User: How does this nanobody sit on its target, periplasmic monoheme cytochrome c553?

Target: MKKLLVLSTLACLSVSAFAADGATLYKKCAVCHGAKADKVYLNKVPALNTLTAAERLQYMKDYAAGKRNAYGQGAIMKINLKGLTEADFKAIEEYIESLKK

Starting design: DVQLVESGGGLVQPGGSLRLSCAASGRSISTFVMGWFRQAPGKEREFIGAIDWDGSETYYAVSEKGRFTISRDNSKNTLYLQMNSLRPEDTAVYYCAAFGVFPSGGYRYSEFYWGQGTLVTVSS

Co-folded model of the target and the binder:
């Protein structure tokens, strides 16, 4: 209820729904990239938290379009991003950024 | 929620072939992207390939291109991996995986499931 103040407003609800989308979409990414986006995969794929926000967003777009095959991982990244929208990419990126502290 | 059980692993000589199956239960795999991974002793689980919901597109790791074929039969709720020209380097536990993105209320979420694995040993 105190959160109402916060809340009851649509902005409050929108923020909560948006944050939930990023976190829940990231769950399958964590399988390879770690729960805090800090895992180096196969000793060669850099941890996502070492990239800039712009790089993560652009790389997701490039992988989804089949334009990027960094570290030989283009195929798995493309299929993992299949069915996601640019809004989903933004949500995932913002969640990853929120993990950087 | 989705259970995946691999079968068809075993001992095979170099140059031989095996066909792995992954039987799914709990839910239809028709709404999942399905994939195969493998884990050699002492190594991380690595991607082999994946196949989209209706089988219209397949994706393979570059190193496995041409030797392995992924297929699915949604009416039997089963995923397959045909492996040909096997080499000792292909020795690993092979895992089936299911992953997808679904709506839930006012937001979207992802799901990911692993099978228990089936051992493939390629040895002369």
């Amino acid at each position: 209820m105190k959160k109402l103040l916060v809340l009851s407003t649509l902005a409050c609800l929108s923020v909560s729904a948006f944050a939930a989308d990023g976190a829940t979409l990231y769950k399958k990414c964590a399988v390879c990239h770690g729960a805090k986006a800090d895992k180096v995969y196969l000793n060669k794929v850099p941890a996502l938290n070492t990239l800039t926000a712009a790089e993560r967003l652009q790389y997701m777009k490039d992988y989804a379009a089949g334009k990027r095959n960094a570290y030989g991982q283009g195929a798995i990244m493309k299929i993992n991003l299949k069915g996601l929208t640019e809004a989903d990419f933004k949500a995932i990126e913002e969640y990853i950024e929120s993990l950087k502290k | 929620d989705v259970q995946l059980v691999e079968s068809g692993g075993g001992l095979v000589q170099p140059g031989g072939s095996l066909r792995l199956s992954c039987a799914a239960s709990g839910r239809s795999i028709s709404t999942f992207v399905m994939g195969w991974f493998r884990q050699a002793p002492g190594k991380e689980r690595e991607f082999i390939g994946a196949i989209d919901w209706d089988g219209s597109e397949t994706y393979y790791a570059v190193s496995e291109k041409g030797r392995f074929t992924i297929s699915r039969d949604n009416s039997k709720n089963t995923l397959y991996l045909q492996m040909n020209s096997l080499r000792p380097e292909d020795t690993a536990v092979y895992y089936c995986a299911a992953f997808g993105v679904f709506p839930s209320g006012g937001y979207r979420y992802s799901e990911f499931y692993w099978g228990q694995g089936t051992l493939v040993t390629v040895s002369s």

Expert: Every structure and outcome here is predicted, with no input from binding measurements. Numbering is sequential along each chain, not an antibody scheme.

The binder's CDR3 loop lies along target residues Asp21 to Val31 and reaches Leu84 and Asp88. CDR1 and CDR2 gather around target Ile79 and Lys82, while the framework meets the target's Lys39 to Leu42 loop.

User: Binder Tyr59 rests on target Lys78 and Ile79, and binder Phe99 on Ile79 and Asn80. Does Tyr59 to Leu with Phe99 to Leu help or hurt?

Expert: It is predicted to hurt, so the starting design remains the incumbent, our best so far. The mutant cannot be placed reliably; losing aromatic surface may be the cost.

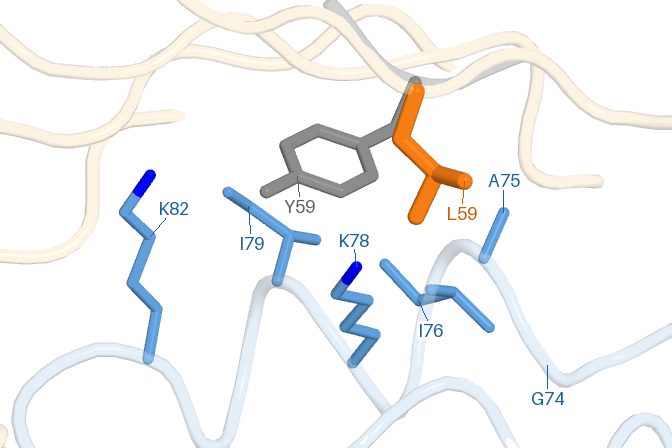
Tyr59 to Leu is overlaid on the earlier pose, old side chain gray and new orange, with target residues including Lys78 and Ile79 in blue. Dashes in these pictures mark polar contacts in a single prediction; a bond that most other predictions lack is treated as absent in the text.

User: Binder Ser110 hydrogen-bonds to the backbone of target Thr24, Leu25 and Lys28. Does Ser110 to Arg with Tyr59 to Gly strengthen binding?

Expert: No, predicted binding gets weaker, and no dependable pose emerges. Arginine may crowd the helix, while glycine removes the ring beside target Ile79.

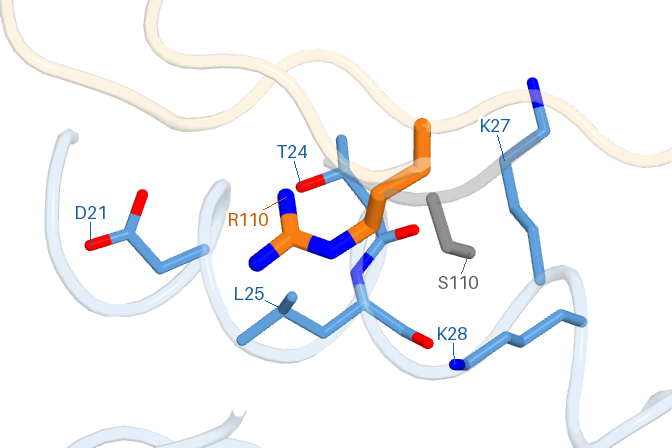
Ser110 to Arg is overlaid on the earlier pose near target Thr24, Leu25 and Lys28.

User: Binder Tyr107 lies against target Asp21. Does Tyr107 to Arg weaken binding?

Expert: No, it greatly strengthens predicted binding, and this mutant becomes the incumbent. Arg107 only grazes target Asp21 and Thr24. Elsewhere, binder Val101 gains target Leu25 and Ser110 bonds to Lys27's backbone, though Arg108 loses its bond to Gly83. A positive charge near Asp21 plausibly helps.

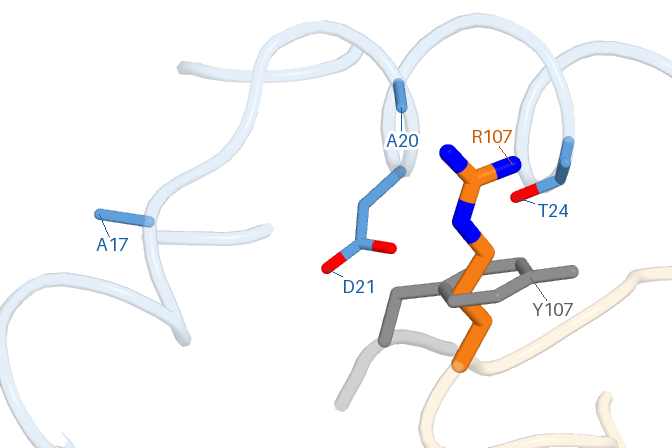
Tyr107 to Arg appears beside target Asp21 and Thr24.

User: Binder Asp54 has no steady contact. Is Asp54 to Ser, with that new Arg107 to Leu, deleterious?

Expert: Yes, severely so in the prediction, with no reliable placement. Leucine would suit acidic target Asp21 poorly, but either replacement could be responsible.

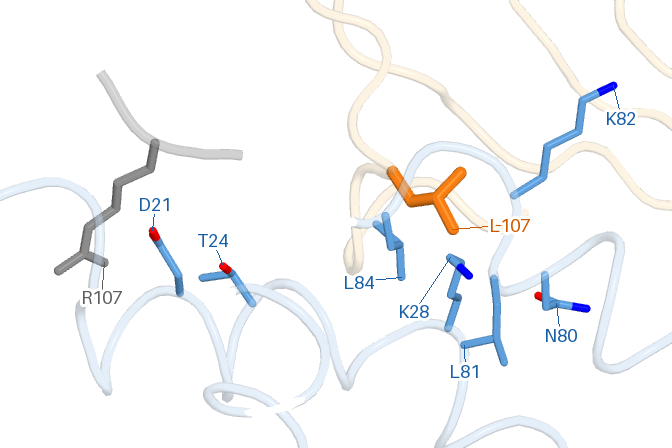
Arg107 to Leu is overlaid on the earlier pose near target Asp21 and Thr24.

User: Binder Val33 touches target Ile79, while Pro103 has no lasting partner. What do Val33 to Asp and Pro103 to Tyr do to the interaction?

Expert: They tighten the modelled interaction, and both are kept. Asp33 still touches Ile79, and Tyr103 stays unengaged. Binder Tyr59 gains contact with target Lys82 as Trp53 and Glu57 lose it, and Arg108 settles against target Asp88. These shifts do not clearly explain the gain.

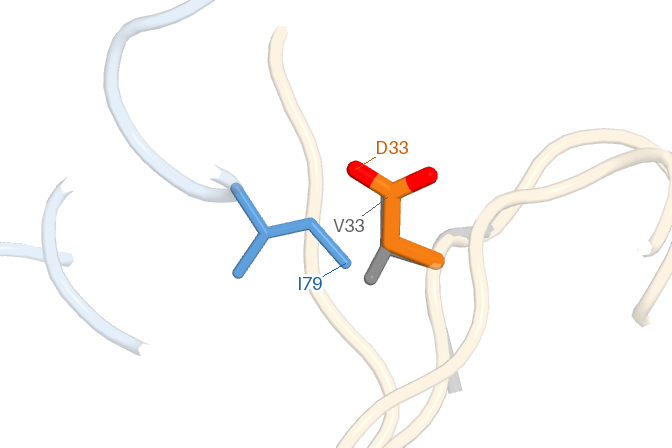
Val33 to Asp appears beside target Ile79.

User: Binder Asp52 and Arg108 form salt bridges with target Lys82 and Asp88 respectively, and Phe99 still covers Ile79. Do Asp52 to Tyr, Phe99 to Trp and Arg108 to His help or hurt?

Expert: They hurt predicted binding badly, leaving the pose uncertain. Lost charge pairing or the bulkier ring could be to blame.

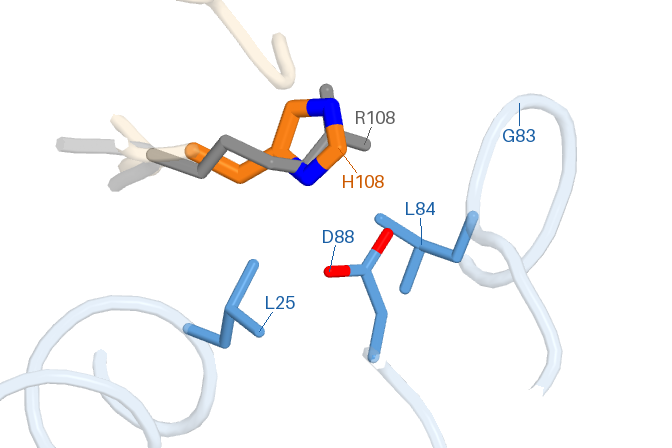
Arg108 to His is shown with target Leu25 and Asp88.

User: Binder Tyr59 now spans target Lys78, Ile79 and Lys82. Does Tyr59 to Val alone strengthen binding?

Expert: No, computed binding gets much weaker. Valine touches target Ala75 and Ile79 but neither lysine, although binder Glu57 regains Lys82. The broad ring probably covers the lysines' hydrocarbon stems as smaller side chains cannot.

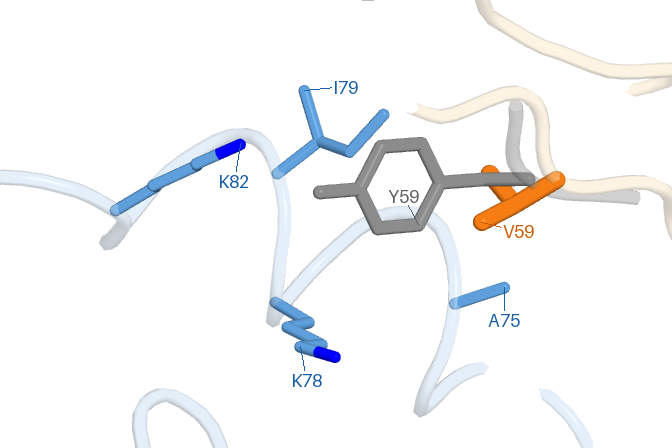
Tyr59 to Val appears among target Ala75, Lys78, Ile79 and Lys82.

User: In the incumbent, Asp33 touches target Ile79, Arg107 now pairs with Asp21, and Ser110 holds the helix backbone. Do Asp33 to Asn, Arg107 to Tyr and Ser110 to Gln weaken binding?

Expert: Yes, predicted binding falls sharply. Asn33 keeps Ile79, but Tyr107 merely brushes target Ala17. Gln110 bonds to target Lys28 without serine's backbone bonds. Losing those bonds and the salt bridge probably matters.

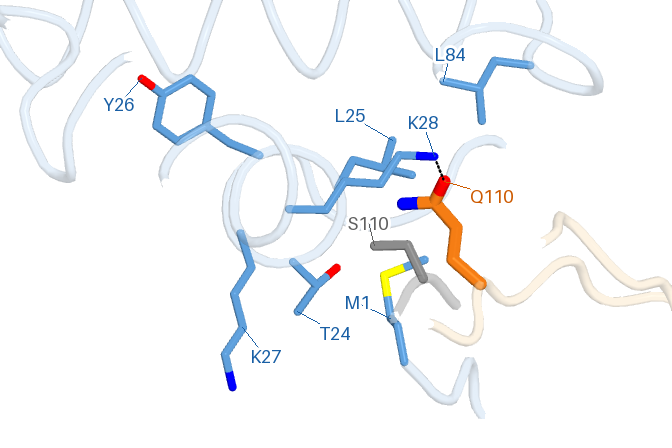
Ser110 to Gln is shown with target Thr24, Leu25 and Lys28.

User: Binder Gly100 skims target Lys28, and Tyr109 leans on Thr24. Are Gly100 to Leu and Tyr109 to Trp, together with Tyr59 to Ala, deleterious?

Expert: Yes, they are predicted to be very deleterious, and no trustworthy pose results. Removing Tyr59's ring might suffice, given the valine result.

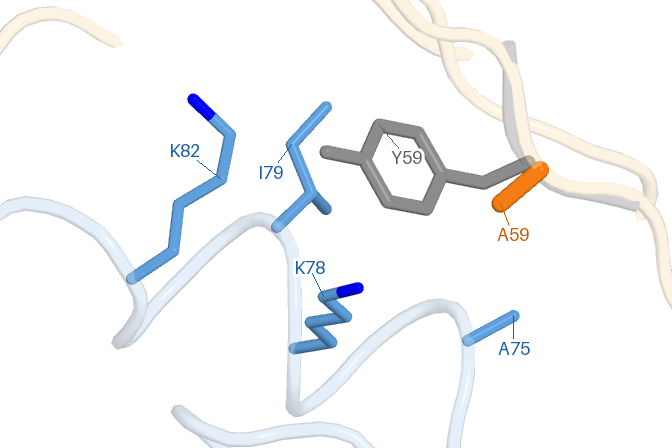
Tyr59 to Ala is overlaid on the earlier pose near target Lys78, Ile79 and Lys82.

User: Binder Asp33 contacts target Ile79, and Asp52 pairs with Lys82. What do Asp33 to Ser and Asp52 to Gln do?

Expert: They loosen the predicted interaction. Both keep their neighbors, but Gln52 forms no salt bridge. Binder Glu57 picks up Lys82 while Tyr59 loses it. Less negative charge around that lysine may be the cost.

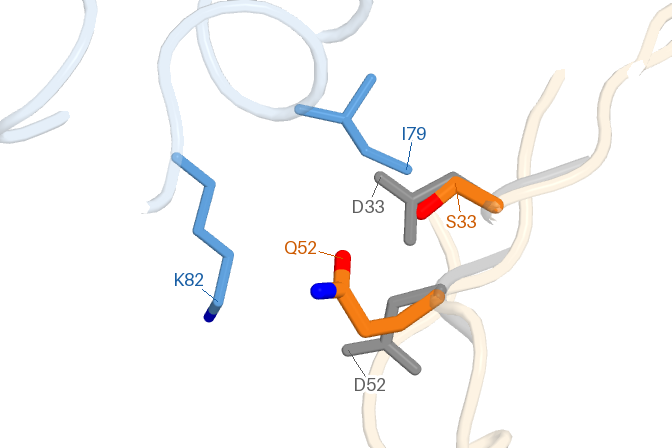
Asp52 to Gln and Asp33 to Ser appear with target Ile79 and Lys82.

User: Binder Arg108 pairs with target Asp88 and, like Ser110, contacts Thr24 and Leu25. Do Arg108 to Phe and Ser110 to Gln help or hurt?

Expert: They hurt modelled binding greatly. With the placement unresolved, disruption of those polar contacts is only a guess.

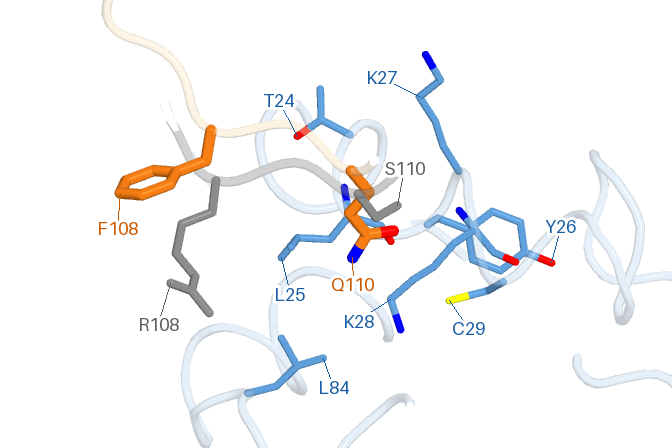
Ser110 to Gln and Arg108 to Phe are overlaid on the earlier pose near target Thr24, Leu25 and Lys28.

User: Binder Trp53 and Tyr103 lack steady partners, while Arg108 holds target Asp88. Do Trp53 to Lys, Tyr103 to Arg and Arg108 to Gly strengthen binding?

Expert: Yes, they strengthen predicted binding, and all three join the incumbent. Arg103 takes over Asp88, Gly108's backbone bonds to target Asp21 and Thr24, and Lys53 stays free. Binder Glu57 regains target Lys82, while Val101 loses Leu25. Relocating the arginine may let the loop fit the helix better.

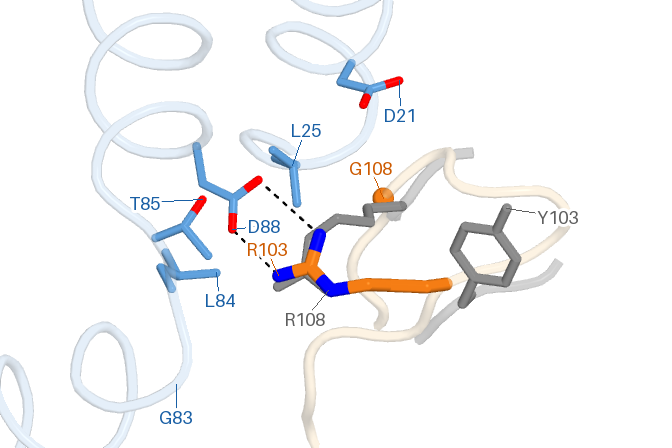
Arg108 to Gly and Tyr103 to Arg appear with target Asp21, Leu25 and Asp88.

User: Does changing that new partner of target Asp88, Arg103 to Thr, weaken binding?

Expert: Yes, it is expected to. Threonine makes no stable contact, and binder Ser110 loses its bond to target Lys27. This lone replacement suggests that arginine's reach and charge contribute.

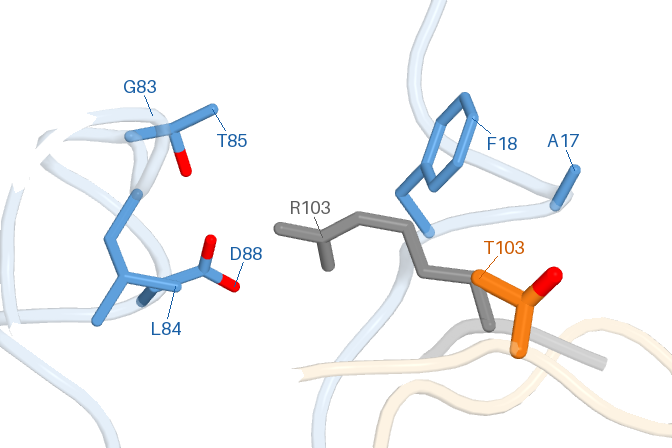
Arg103 to Thr is shown with target Leu84 and Asp88.

User: Binder Ala50 touches target Ile79, Phe112 covers Lys28 and Val31, and Ser110 grips the helix. Are Ala50 to Asp, Ser110 to Met and Phe112 to Met deleterious?

Expert: Yes, heavily so by prediction, with no credible pose. Burying a charge against Ile79 or losing serine's hydroxyl could explain it.

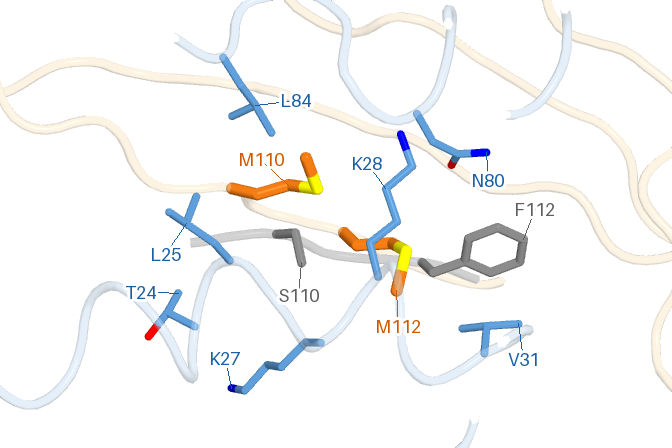
Ser110 to Met and Phe112 to Met appear with target Leu25, Lys28 and Val31.

User: At two of those same binder sites, what do Ala50 to Met and Ser110 to Trp do?

Expert: They greatly loosen the computed interaction. The binder's position is unclear, but both sites may lack room for large side chains.

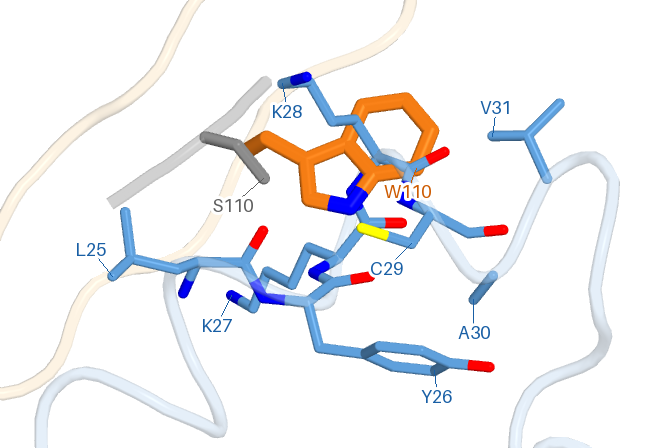
Ser110 to Trp is overlaid on the earlier pose near target Leu25 through Val31.

User: Binder Val101 touches target Leu84, Gly108 bonds to Asp21 and Thr24, and Phe112 covers Lys28 and Val31. Do Val101 to Thr, Gly108 to Arg and Phe112 to Leu help or hurt?

Expert: They hurt predicted binding considerably. Thr101 and Leu112 keep those contacts, and Thr101 adds a bond to target Lys28. Arg108 loses target Asp21 and takes Asp88 from binder Arg103. The arginines may compete, though no replacement is isolated.

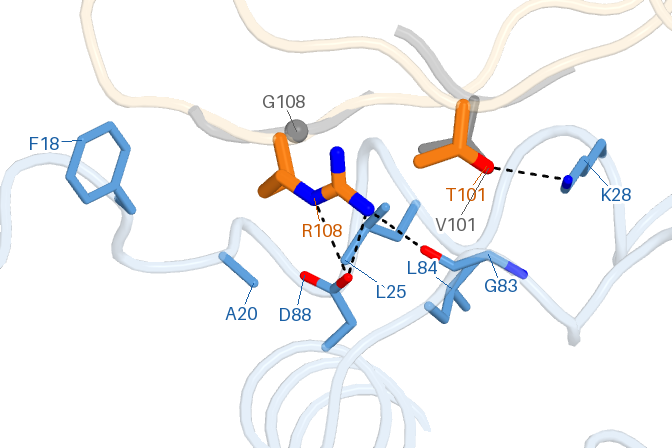
Gly108 to Arg and Val101 to Thr appear with target Lys28, Leu84 and Asp88.

User: Binder Glu57 pairs with target Lys82, and Ser110 bonds to Thr24, Leu25, Lys27 and Lys28. Do Glu57 to Leu and Ser110 to Ala strengthen binding?

Expert: No, modelled binding gets far weaker. Leu57 disengages, and Ala110 stays in place but hydrogen-bonds only to Thr24, backbone to backbone. Binder Asp33 picks up Lys82, apparently too little to offset the missing hydroxyl and carboxylate.

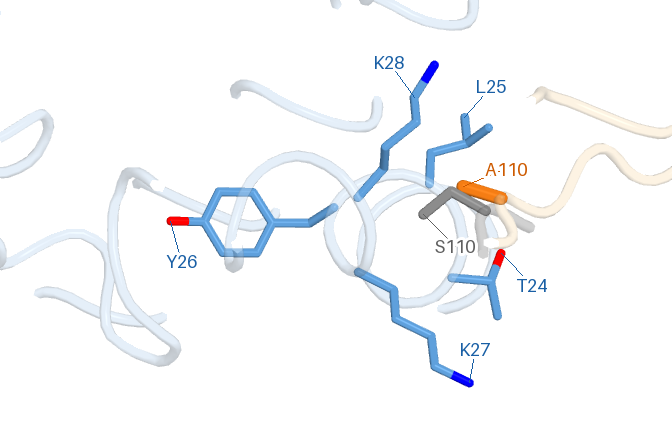
Ser110 to Ala appears beside target Thr24 through Lys28.

User: Binder Ile51 just grazes target Ile79. Does Ile51 to Pro, with Glu57 to Arg at the Lys82 salt bridge, weaken binding?

Expert: Yes, predicted binding drops steeply. Pro51 has no steady contact, Arg57 sits near positively charged target Lys78, and binder Ala50 loses Ile79. Charge repulsion and a strand distorted by proline are both plausible.

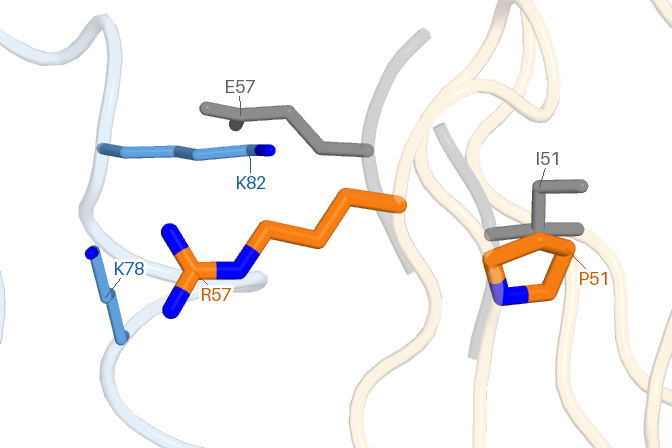
Glu57 to Arg and Ile51 to Pro appear with target Lys78 and Lys82.

User: Which design is best overall, and what does this target want?

Expert: The best carries Val33 to Asp, Trp53 to Lys, Pro103 to Arg, Tyr107 to Arg and Arg108 to Gly. Its predicted binding is far better than the starting design's, and its interface is modelled with confidence.

Final design: DVQLVESGGGLVQPGGSLRLSCAASGRSISTFDMGWFRQAPGKEREFIGAIDKDGSETYYAVSEKGRFTISRDNSKNTLYLQMNSLRPEDTAVYYCAAFGVFRSGGRGYSEFYWGQGTLVTVSS

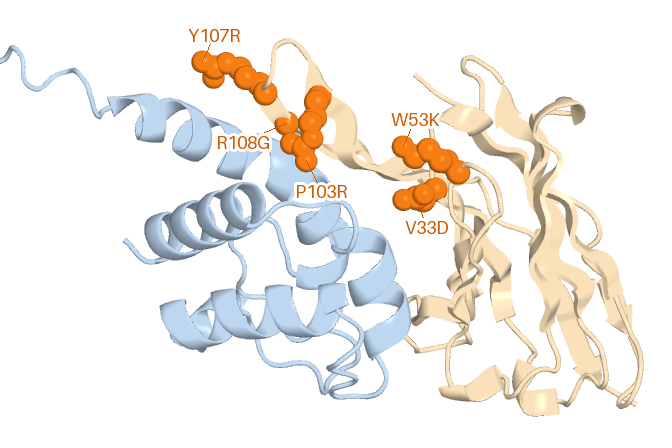
The whole final complex shows the target in pale blue, the binder in pale orange and the changed side chains as orange spheres.

The predictions favor arginines at binder positions 103 and 107, toward target Asp88 and Asp21, and tyrosine at 59, across target Lys78, Ile79 and Lys82. Single replacements support each choice.

Less certainly, since the evidence comes from combined replacements, they favor serine's small hydroxyl at 110 against the target's helix backbone, glycine at 108 once Arg103 is present, and acidic residues at 33, 52 and 57 near target Lys82. Binder Ala50, Phe99, Val101 and Phe112 supply nonpolar contact, while framework Glu44, Arg45, Phe47 and Trp114 touch the target but remain untested.

The predictions argue against shrinking Tyr59, enlarging Ala50 or Ser110, removing that serine's hydroxyl, or putting proline at 51 with a positive charge at 57.